The target is an integrase from Enterobacterales, possibly a single domain of it.

Target sequence: MSLTDAKIRTLKPSDKPFKVSDSHGLYLLVKPGGSRHWYLKYRINGKESRIALGAYPAVSLTDARQQREGVRKMLALNINPVQQRAAERGSRTPDKVFKNVALAWHKSNRNGRRTPLTVCLPA

Starting minibinder sequence: GPDADLNFSDAELEQMSLMRLLRVFNRAEARGNVRMFARTARTIMRMLERPDFPPAGAAADAQ

In silico complex, binder last:
């Protein structure tokens, strides 16, 4: 189901907009006027969301895939924005912001290991 | 300084595209610049948590 540059170049606009999927929520929207735009569908906090990544060919297939992987990495870090916002507003303690960063850093480096994260709580 | 290409204000980060934010995020990670890593991660997460729709006038793009 993955796209290629060859497939994209052969796409013909139709009277109605249509989507052509790559993988992992990345797709190209082809509009009747011939414009082609990248979108990424993803889930965050149990809610499905979409973000525009830019127009093809200014944003290449490779660029769109790189953005997808960056977003997937970010989501995999399991950053809780409510916890981050409370850390910023409440005590303004660097420890809470630093803890969230340390947690994100450790999750990005832990491939396949289930190590407790208790050591991520510096003073 | 040595991380001049990571020396962005909060206002500058909020103006960046997703692609540019991801580039700064990856650069900060590679250099171990924890402060910029955390700031860019926070900015990206805010962008991703916005309501699932483009600006109200773009409903046709959502299908």
């Amino acid at each position: 189901m993955s796209l290629t540059d060859a497939k994209i170049r052969t796409l013909k606009p139709s009277d109605k907009p249509f989507k052509v999927s790559d993988s992992h929520g990345l797709y190209l929207l082809v509009k009747p006027g011939g414009s082609r735009h990248w979108y990424l569908k993803y889930r965050i906090n149990g809610k499905e969301s979409r973000i525009a990544l830019g127009a093809y060919p200014a944003v290449s297939l490779t660029d769109a895939r790189q953005q997808r992987e960056g977003v997937r990495k970010m989501l995999a870090l399991n950053i809780n924005p409510v916890q981050q916002r409370a850390a910023e507003r409440g005590s303004r303690t660097p420890d809470k912001v630093f803890k969230n960063v340390a947690l994100a850093w450790h999750k990005s480096n832990r491939n396949g290991r289930r190590t407790p994260l208790t050591v991520c709580l510096p003073a | 300084g040595p991380d001049a290409d990571l020396n962005f204000s909060d206002a500058e980060l909020e103006q960046m595209s997703l692609m540019r934010l991801l580039r700064v995020f990856n650069r900060a990670e590679a250099r171990g610049n924890v402060r910029m890593f955390a700031r860019t991660a926070r900015t990206i997460m805010r962008m991703l948590e916005r309501p699932d729709f483009p600006p109200a006038g773009a409903a046709a793009d959502a299908q």

All structures and binding effects described here were computed, and none was measured.

The first mutant changed the binder's leucine 48 to isoleucine, which probably left it binding the target far less tightly. Leu48, in the third helix, had packed against the target's Tyr42, Ile51 and Val71 and made a backbone hydrogen bond to that tyrosine. The mutant could not be placed reliably on the target. Isoleucine is just as hydrophobic but branches closer to the backbone, so shape appeared to matter here. The starting design remained the running best.

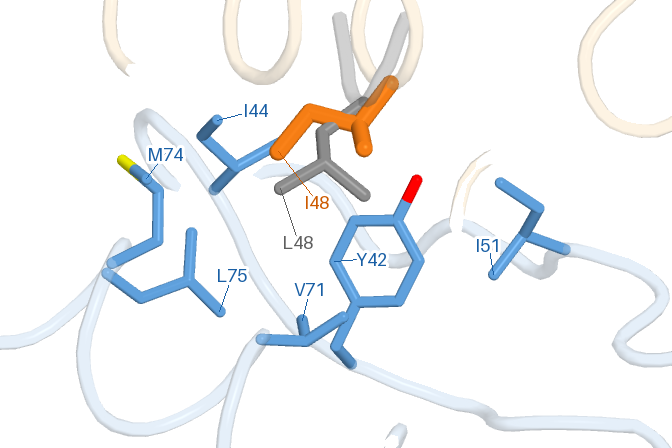
Leucine 48 to isoleucine, overlaid on the earlier pose near target Tyr42, Ile51 and Val71, with the old side chain gray, the new one orange and target residues blue. In every panel, a dashed line is a polar contact in that particular model; the text follows the consensus of the predictions, so the two can differ.

With glutamate 29 to tryptophan and glutamine 63 to glutamate, the predicted association deteriorated sharply. Glu29, in the second helix, had formed a salt bridge with the target's Lys73 and rested against its Trp105, while the terminal Gln63 had touched target Lys19 and Leu29. No dependable pose emerged. Losing the charge pair was a plausible cause, though the two changes could not be separated.

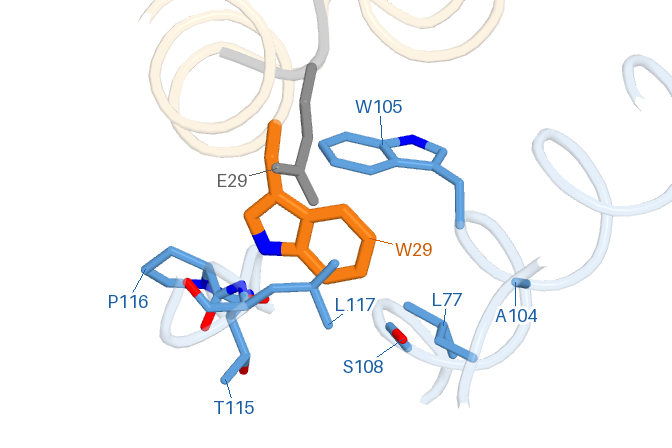
Glutamate 29 to tryptophan, with target Leu77, Trp105 and Ser108.

For alanine 38 to isoleucine, the predicted binding outlook was strongly negative. Ala38, in the third helix, had no steady partner on the target, and the mutant had no convincing pose, so contacts offered no explanation. Alanine suits a helix well, and a side chain branched at its first carbon may have fitted this one poorly.

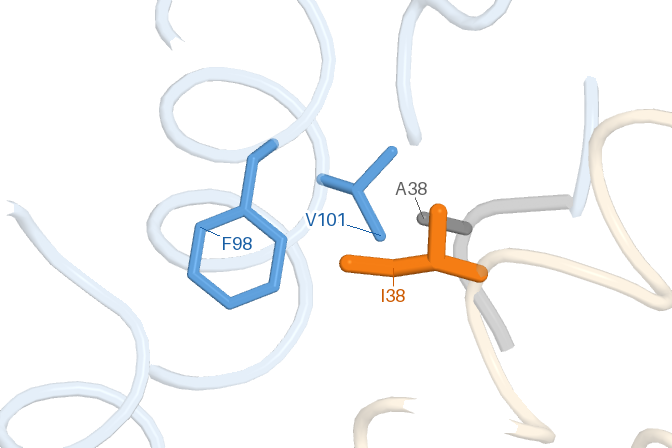
Alanine 38 to isoleucine, with target Phe98 and Val101.

Arginine 42 to histidine, together with proline 54 to isoleucine, was a probable improvement. The binder's Arg42, in the third helix, had made no lasting contact, whereas His42 packed against the target's Gln84 and hydrogen-bonded to it as the pose shifted. Loop position 54 stayed clear of the target with either residue. The new contact made histidine the more obvious contributor, but removing a proline could also have altered the loop. This mutant became the running best.

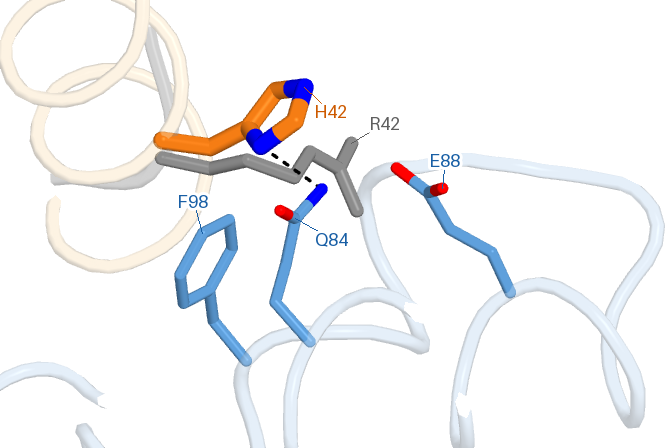
Arginine 42 to histidine, with target Gln84, Glu88 and Phe98.

The mutant combining leucine 18 to glutamine with glutamate 29 to methionine showed greatly reduced binding in the prediction. Leu18, in the second helix, had lain against the target's Val71, and Glu29 had paired with its Lys73. No reliable complex was found. One change put a polar group at a hydrophobic contact and the other removed a complementary charge, so either could have done the damage.

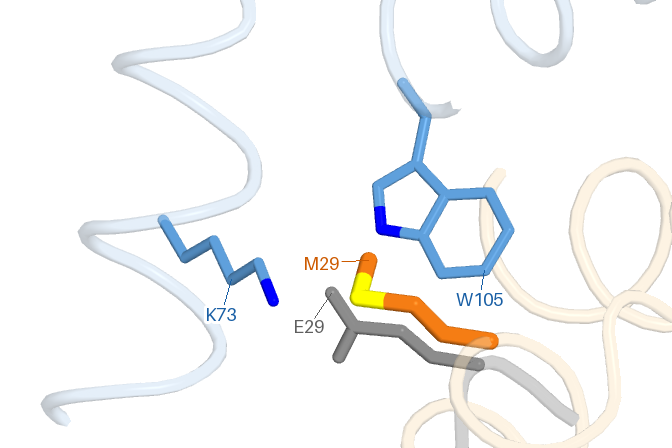
Glutamate 29 to methionine, overlaid on the earlier pose near target Lys73 and Trp105.

Leucine 48 to tryptophan with glutamate 49 to glycine probably weakened binding severely. Leu48 had occupied its patch at target Tyr42, Ile51 and Val71, and Glu49 had leaned on the target's Ile44. The mutant's position on the target was uncertain. Tryptophan may have been too large for the patch, and glycine both removed a side chain and may have loosened the end of the helix.

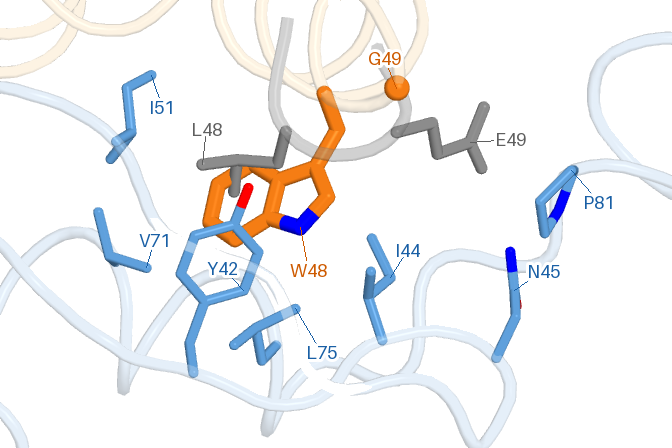
Leucine 48 to tryptophan and glutamate 49 to glycine, overlaid on the earlier pose near target Tyr42, Ile44 and Ile51.

With histidine 42 to tyrosine, the modelled association improved. The binder's new Tyr42 still packed against the target's Gln84 but lacked the hydrogen bond that histidine had made. Because this change came alone, it showed that the bond was dispensable. The larger aromatic ring may simply have covered this surface better. The tyrosine was carried forward into the new running best.

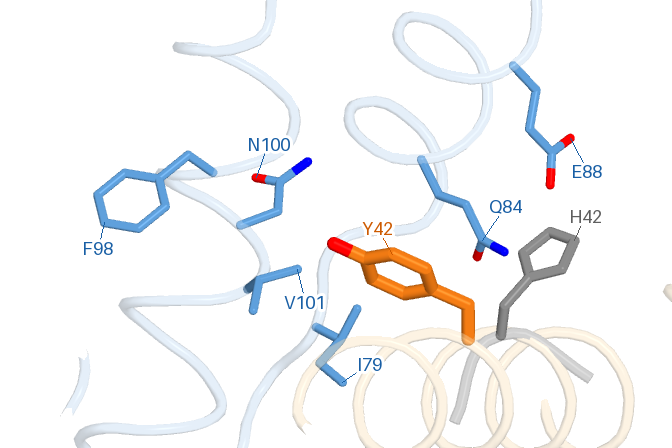
Histidine 42 to tyrosine, with target Ile79, Gln84 and Val101.

The computed outlook for arginine 46 to tyrosine plus leucine 48 to arginine was very poor. Arg46, in the third helix, had rested on the target's Gln84, and Leu48 had held its usual hydrophobic contacts. The mutant settled into no trustworthy pose. Burying a charge against target Ile51 and Val71 would be costly, although the change at position 46 may have contributed too.

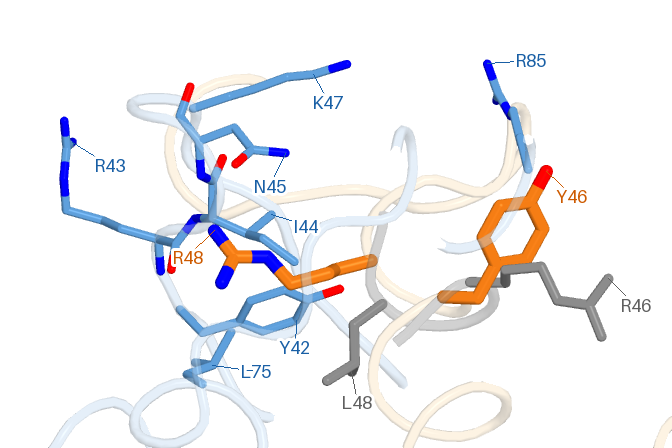
Leucine 48 to arginine and arginine 46 to tyrosine, overlaid on the earlier pose near target Tyr42, Ile44 and Leu75.

Leucine 22 to tryptophan with arginine 50 to tyrosine was a probable impairment. Leu22, in the second helix, had packed on the target's Gln67 and Gly70, and Trp22 also reached its Val71 and Met74. The binder's loop position 50 had no steady contact either way. The pose moved, bringing binder Ala38 and Arg39 onto target Phe98, but Leu18 left target Val71 and Glu29 lost both its salt bridge and a hydrogen bond to target Ser108. The bulky ring may have gained its contacts by displacing more useful ones.

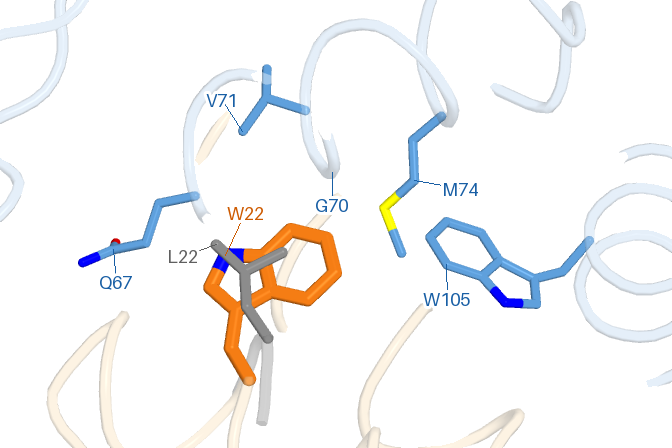
Leucine 22 to tryptophan, with target Gln67, Gly70, Val71 and Met74.

The mutant carrying leucine 22 to asparagine and valine 34 to leucine showed much lower predicted binding. Asn22 only grazed the target's Gln67 and Gly70. In the third helix, Val34 had touched target Trp105 and Cys120, whereas Leu34 met Ala102 instead. In the shifted pose, the binder's Phe37 came off target Ala104 and Ser108, and Glu29 lost its bond to that serine. A glycine leaves a flat spot on a helix, which leucine probably covered better than the shorter, polar asparagine.

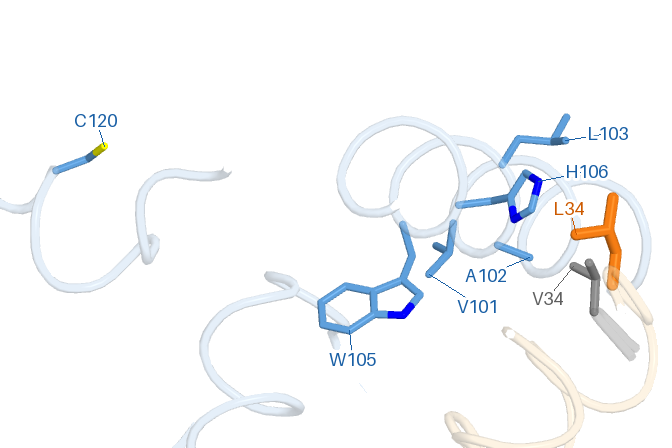
Valine 34 to leucine, with target Ala102, Trp105 and Cys120.

Alanine 38 to methionine with tyrosine 42 to valine probably left the binder holding the target less tightly. Ala38 by then touched the target's Val101, and Met38 added its Phe98. Val42 kept target Gln84 and added Pro81. The pose shifted, however, and the binder's Glu29 and Phe37 both lost target Ser108. Extra contacts apparently did not make up for that rearrangement or for giving up the aromatic ring.

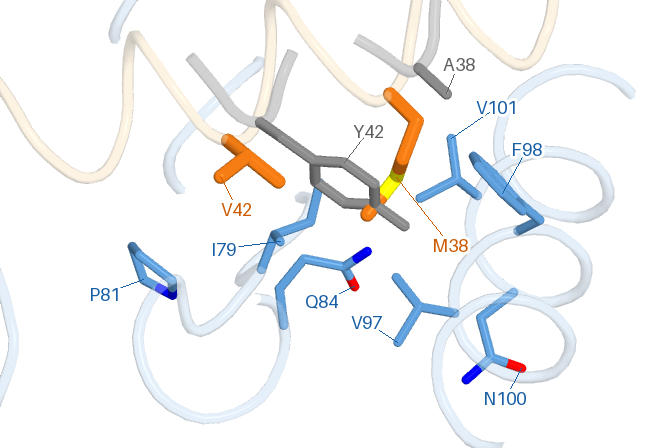
Tyrosine 42 to valine and alanine 38 to methionine, with target Pro81, Gln84, Phe98 and Val101.

With glutamate 49 to aspartate and aspartate 52 to isoleucine, the association was predicted to deteriorate greatly. Asp49 preserved the glutamate's packing on target Ile44 and Pro81 and its hydrogen bond to target Asn45. In the loop, Ile52 packed on the target's Arg50, which Asp52 had only brushed. The binder moved, and its Phe37 left target Ala104 and Ser108. These contacts hardly explained so large a loss, though aspartate's weaker helix preference or the removal of an acid near an arginine might have mattered.

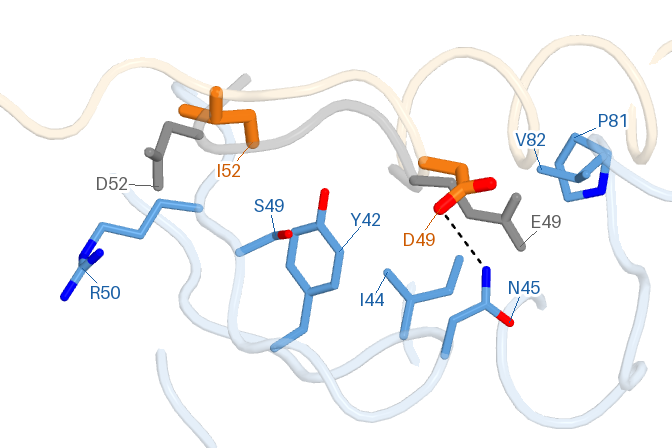
Glutamate 49 to aspartate and aspartate 52 to isoleucine, with target Ile44, Asn45, Arg50 and Pro81.

For phenylalanine 25 to leucine with arginine 46 to tyrosine, the binding outlook was likely negative. Phe25, in the second helix, had covered the target's Lys73 and Met74, but Leu25 met its Thr118 instead. Tyr46 gave up target Gln84 and scarcely reached Pro81. As the pose changed, the binder's Glu29 traded target Lys73 and Ser108 for backbone hydrogen bonds at Leu117 and Thr118. The phenyl ring may have helped hold this helix in place by lying across two long, flexible side chains.

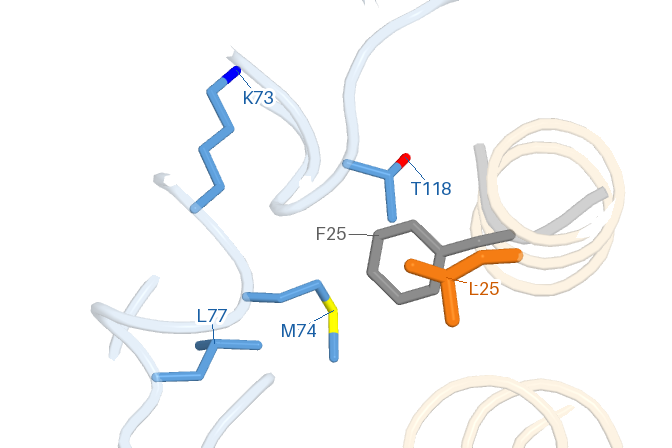
Phenylalanine 25 to leucine, with target Lys73, Met74 and Thr118.

Aspartate 61 to serine was a probable wash. Asp61, in the binder's tail, had packed against and hydrogen-bonded to the target's His37, and Ser61 made no steady contact. A bond formed by an exposed, presumably mobile tail seemed to be worth little. The running best kept its aspartate.

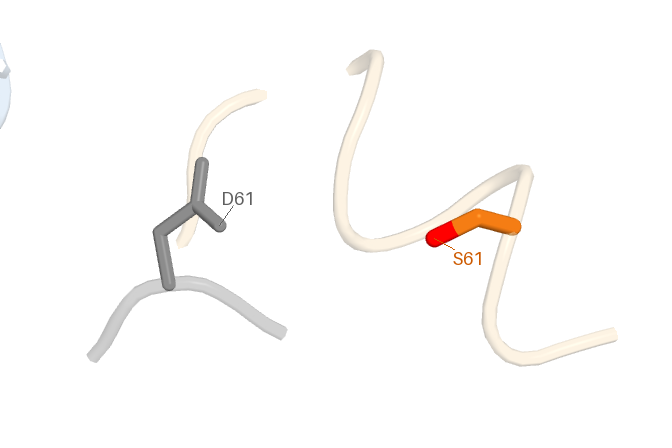
Aspartate 61 to serine, with the old binder overlaid on the new pose and no target residue near enough to draw.

The mutant with proline 51 to tyrosine and glutamine 63 to valine showed a steep fall in predicted binding. The binder's Pro51 had only skimmed the target's Ser49, and Gln63 no longer had a regular partner. The mutant could not be positioned with confidence, a result that such light contacts did not explain. Proline's rigidity may have been shaping the loop after the third helix.

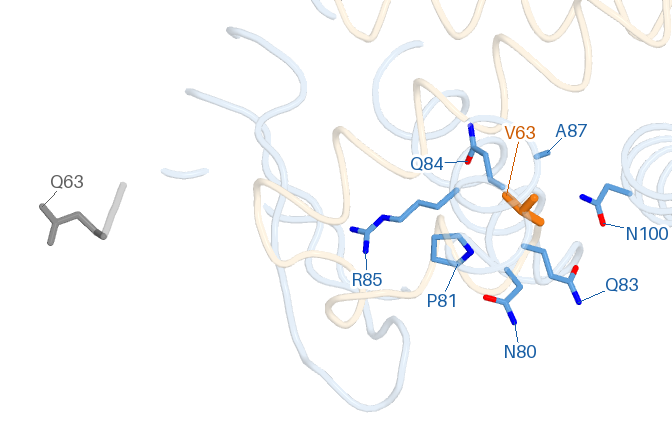
Glutamine 63 to valine, overlaid on the earlier pose near target Pro81, Gln83 and Gln84.

Phenylalanine 25 to tyrosine with glutamate 29 to glutamine probably loosened binding a great deal. Tyr25 kept the target's Met74 but lost its Lys73. Gln29 lay against target Trp105, without the salt bridge to Lys73 or the hydrogen bond to Ser108, and the binder's Phe37 slipped off target Ala104 and Ser108. Glutamine has nearly glutamate's shape, which pointed to the charge as important, although the added hydroxyl at position 25 could have shared the blame.

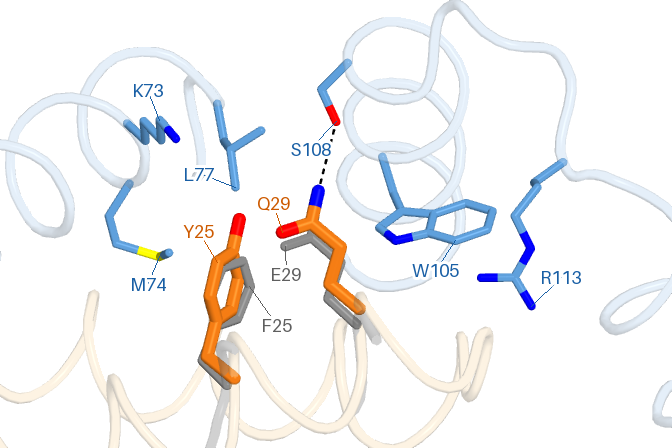
Glutamate 29 to glutamine and phenylalanine 25 to tyrosine, with target Lys73, Met74, Trp105 and Ser108.

With methionine 47 to arginine and phenylalanine 53 to glutamate, the computed association improved. Met47, in the third helix, had packed on the target's Ile51, whereas Arg47 only brushed that residue and target Tyr42. Loop residue Phe53 had grazed target Ile51 and Ala52, and Glu53 had no steady partner. Any benefit therefore seemed indirect. In the shifted pose, the binder's Leu48 gained target Leu75, its Phe37 moved from Ala104 and Ser108 onto Val101, and its Pro51 met target Arg50, while Leu18 lost target Val71. Both changes joined the running best.

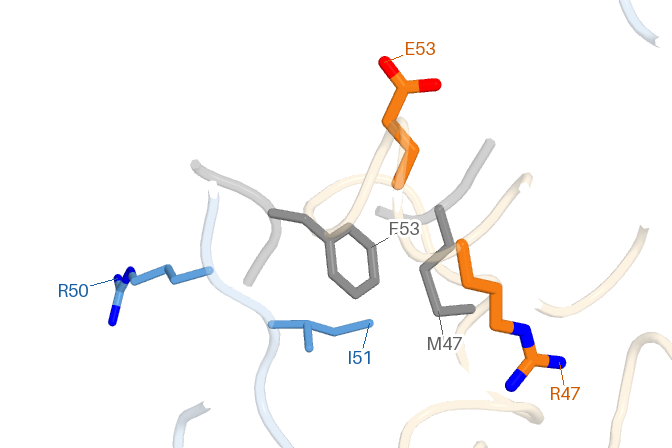
Methionine 47 to arginine and phenylalanine 53 to glutamate, with target Arg50 and Ile51.

The predicted outlook for methionine 45 to alanine with leucine 48 to isoleucine was decidedly negative. Met45, in the third helix, had spanned the target's Met74, Ile79 and Pro81, and Ala45 no longer reached Met74. Ile48 kept the backbone hydrogen bond and the packing on target Tyr42 and Leu75 but lost Ile51 and Val71. Both changes thinned the hydrophobic center of the interface, and new contacts from the binder's Leu18 and Met19 evidently did not compensate.

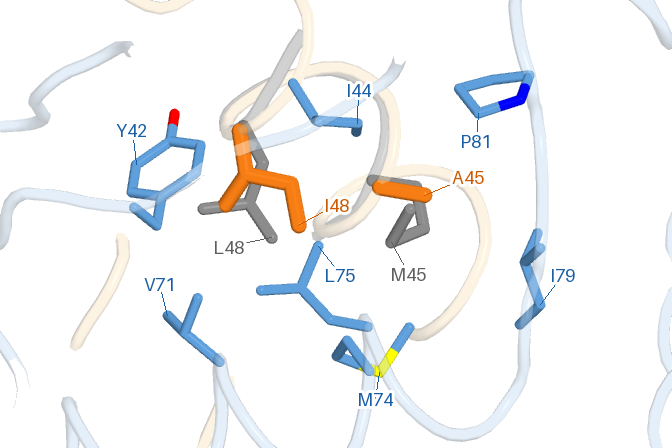
Leucine 48 to isoleucine and methionine 45 to alanine, with target Tyr42, Met74, Leu75 and Ile79.

Glycine 32 to leucine with alanine 38 to valine was a probable impairment, and a large one. Gly32, in the turn between the second and third helices, had lain just within reach of the target's Trp105, and Ala38 had nestled against its Phe98 and Val101. No credible pose was obtained. The turn may have needed glycine's flexibility, and valine repeated the early branching that had fared badly with isoleucine at position 38.

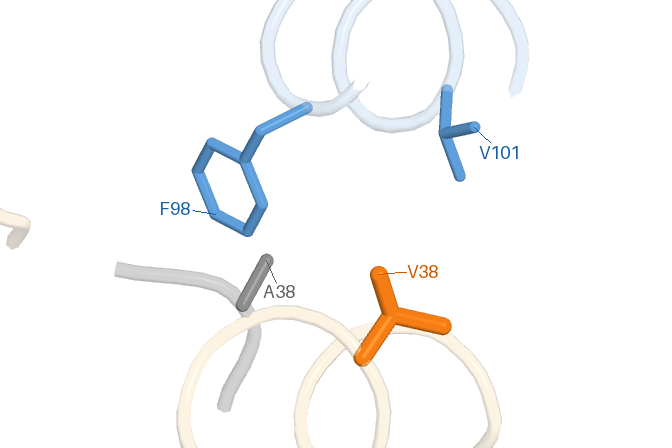
Alanine 38 to valine, with target Phe98 and Val101.

The best design overall differed from the start by arginine 42 to tyrosine, methionine 47 to arginine, phenylalanine 53 to glutamate and proline 54 to isoleucine. It had a confidently modelled interface and was predicted to bind far better than the starting design.

Final sequence: GPDADLNFSDAELEQMSLMRLLRVFNRAEARGNVRMFARTAYTIMRRLERPDEIPAGAAADAQ

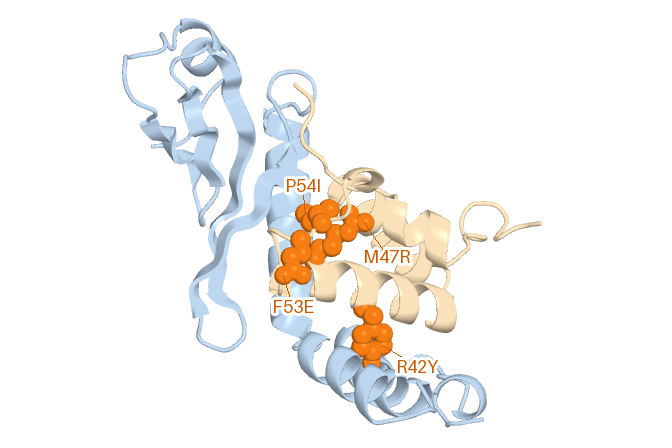
The final complex, with the target pale blue, the binder pale orange and the side chains that differ from the start as orange spheres.

Taken together, the predictions favored a hydrophobic center built on the binder's third helix. Leucine at position 48 fitted the target's Tyr42, Ile51, Val71 and Leu75, and the binder's Ala41, Ile44 and Met45 gathered around target Met74. Tyrosine at binder position 42 lay against target Ile79, Gln84 and Val101, while the binder's Val34, Phe37 and small Ala38 covered the surface formed by target Phe98, Val101 and Trp105.

On the second helix, the predictions favored leucine at position 22 over target Gly70, phenylalanine at 25 against target Met74, and glutamate at 29 to pair with target Lys73 and Ser108, though these positions were only varied alongside others. Charged residues were accepted at peripheral positions 47 and 53, and the tail's hydrogen bond at 61 was expendable. The predictions argued against replacing Leu48, putting isoleucine or valine at 38, removing the charge at 29, and adding bulk that won local contacts while dislodging established ones.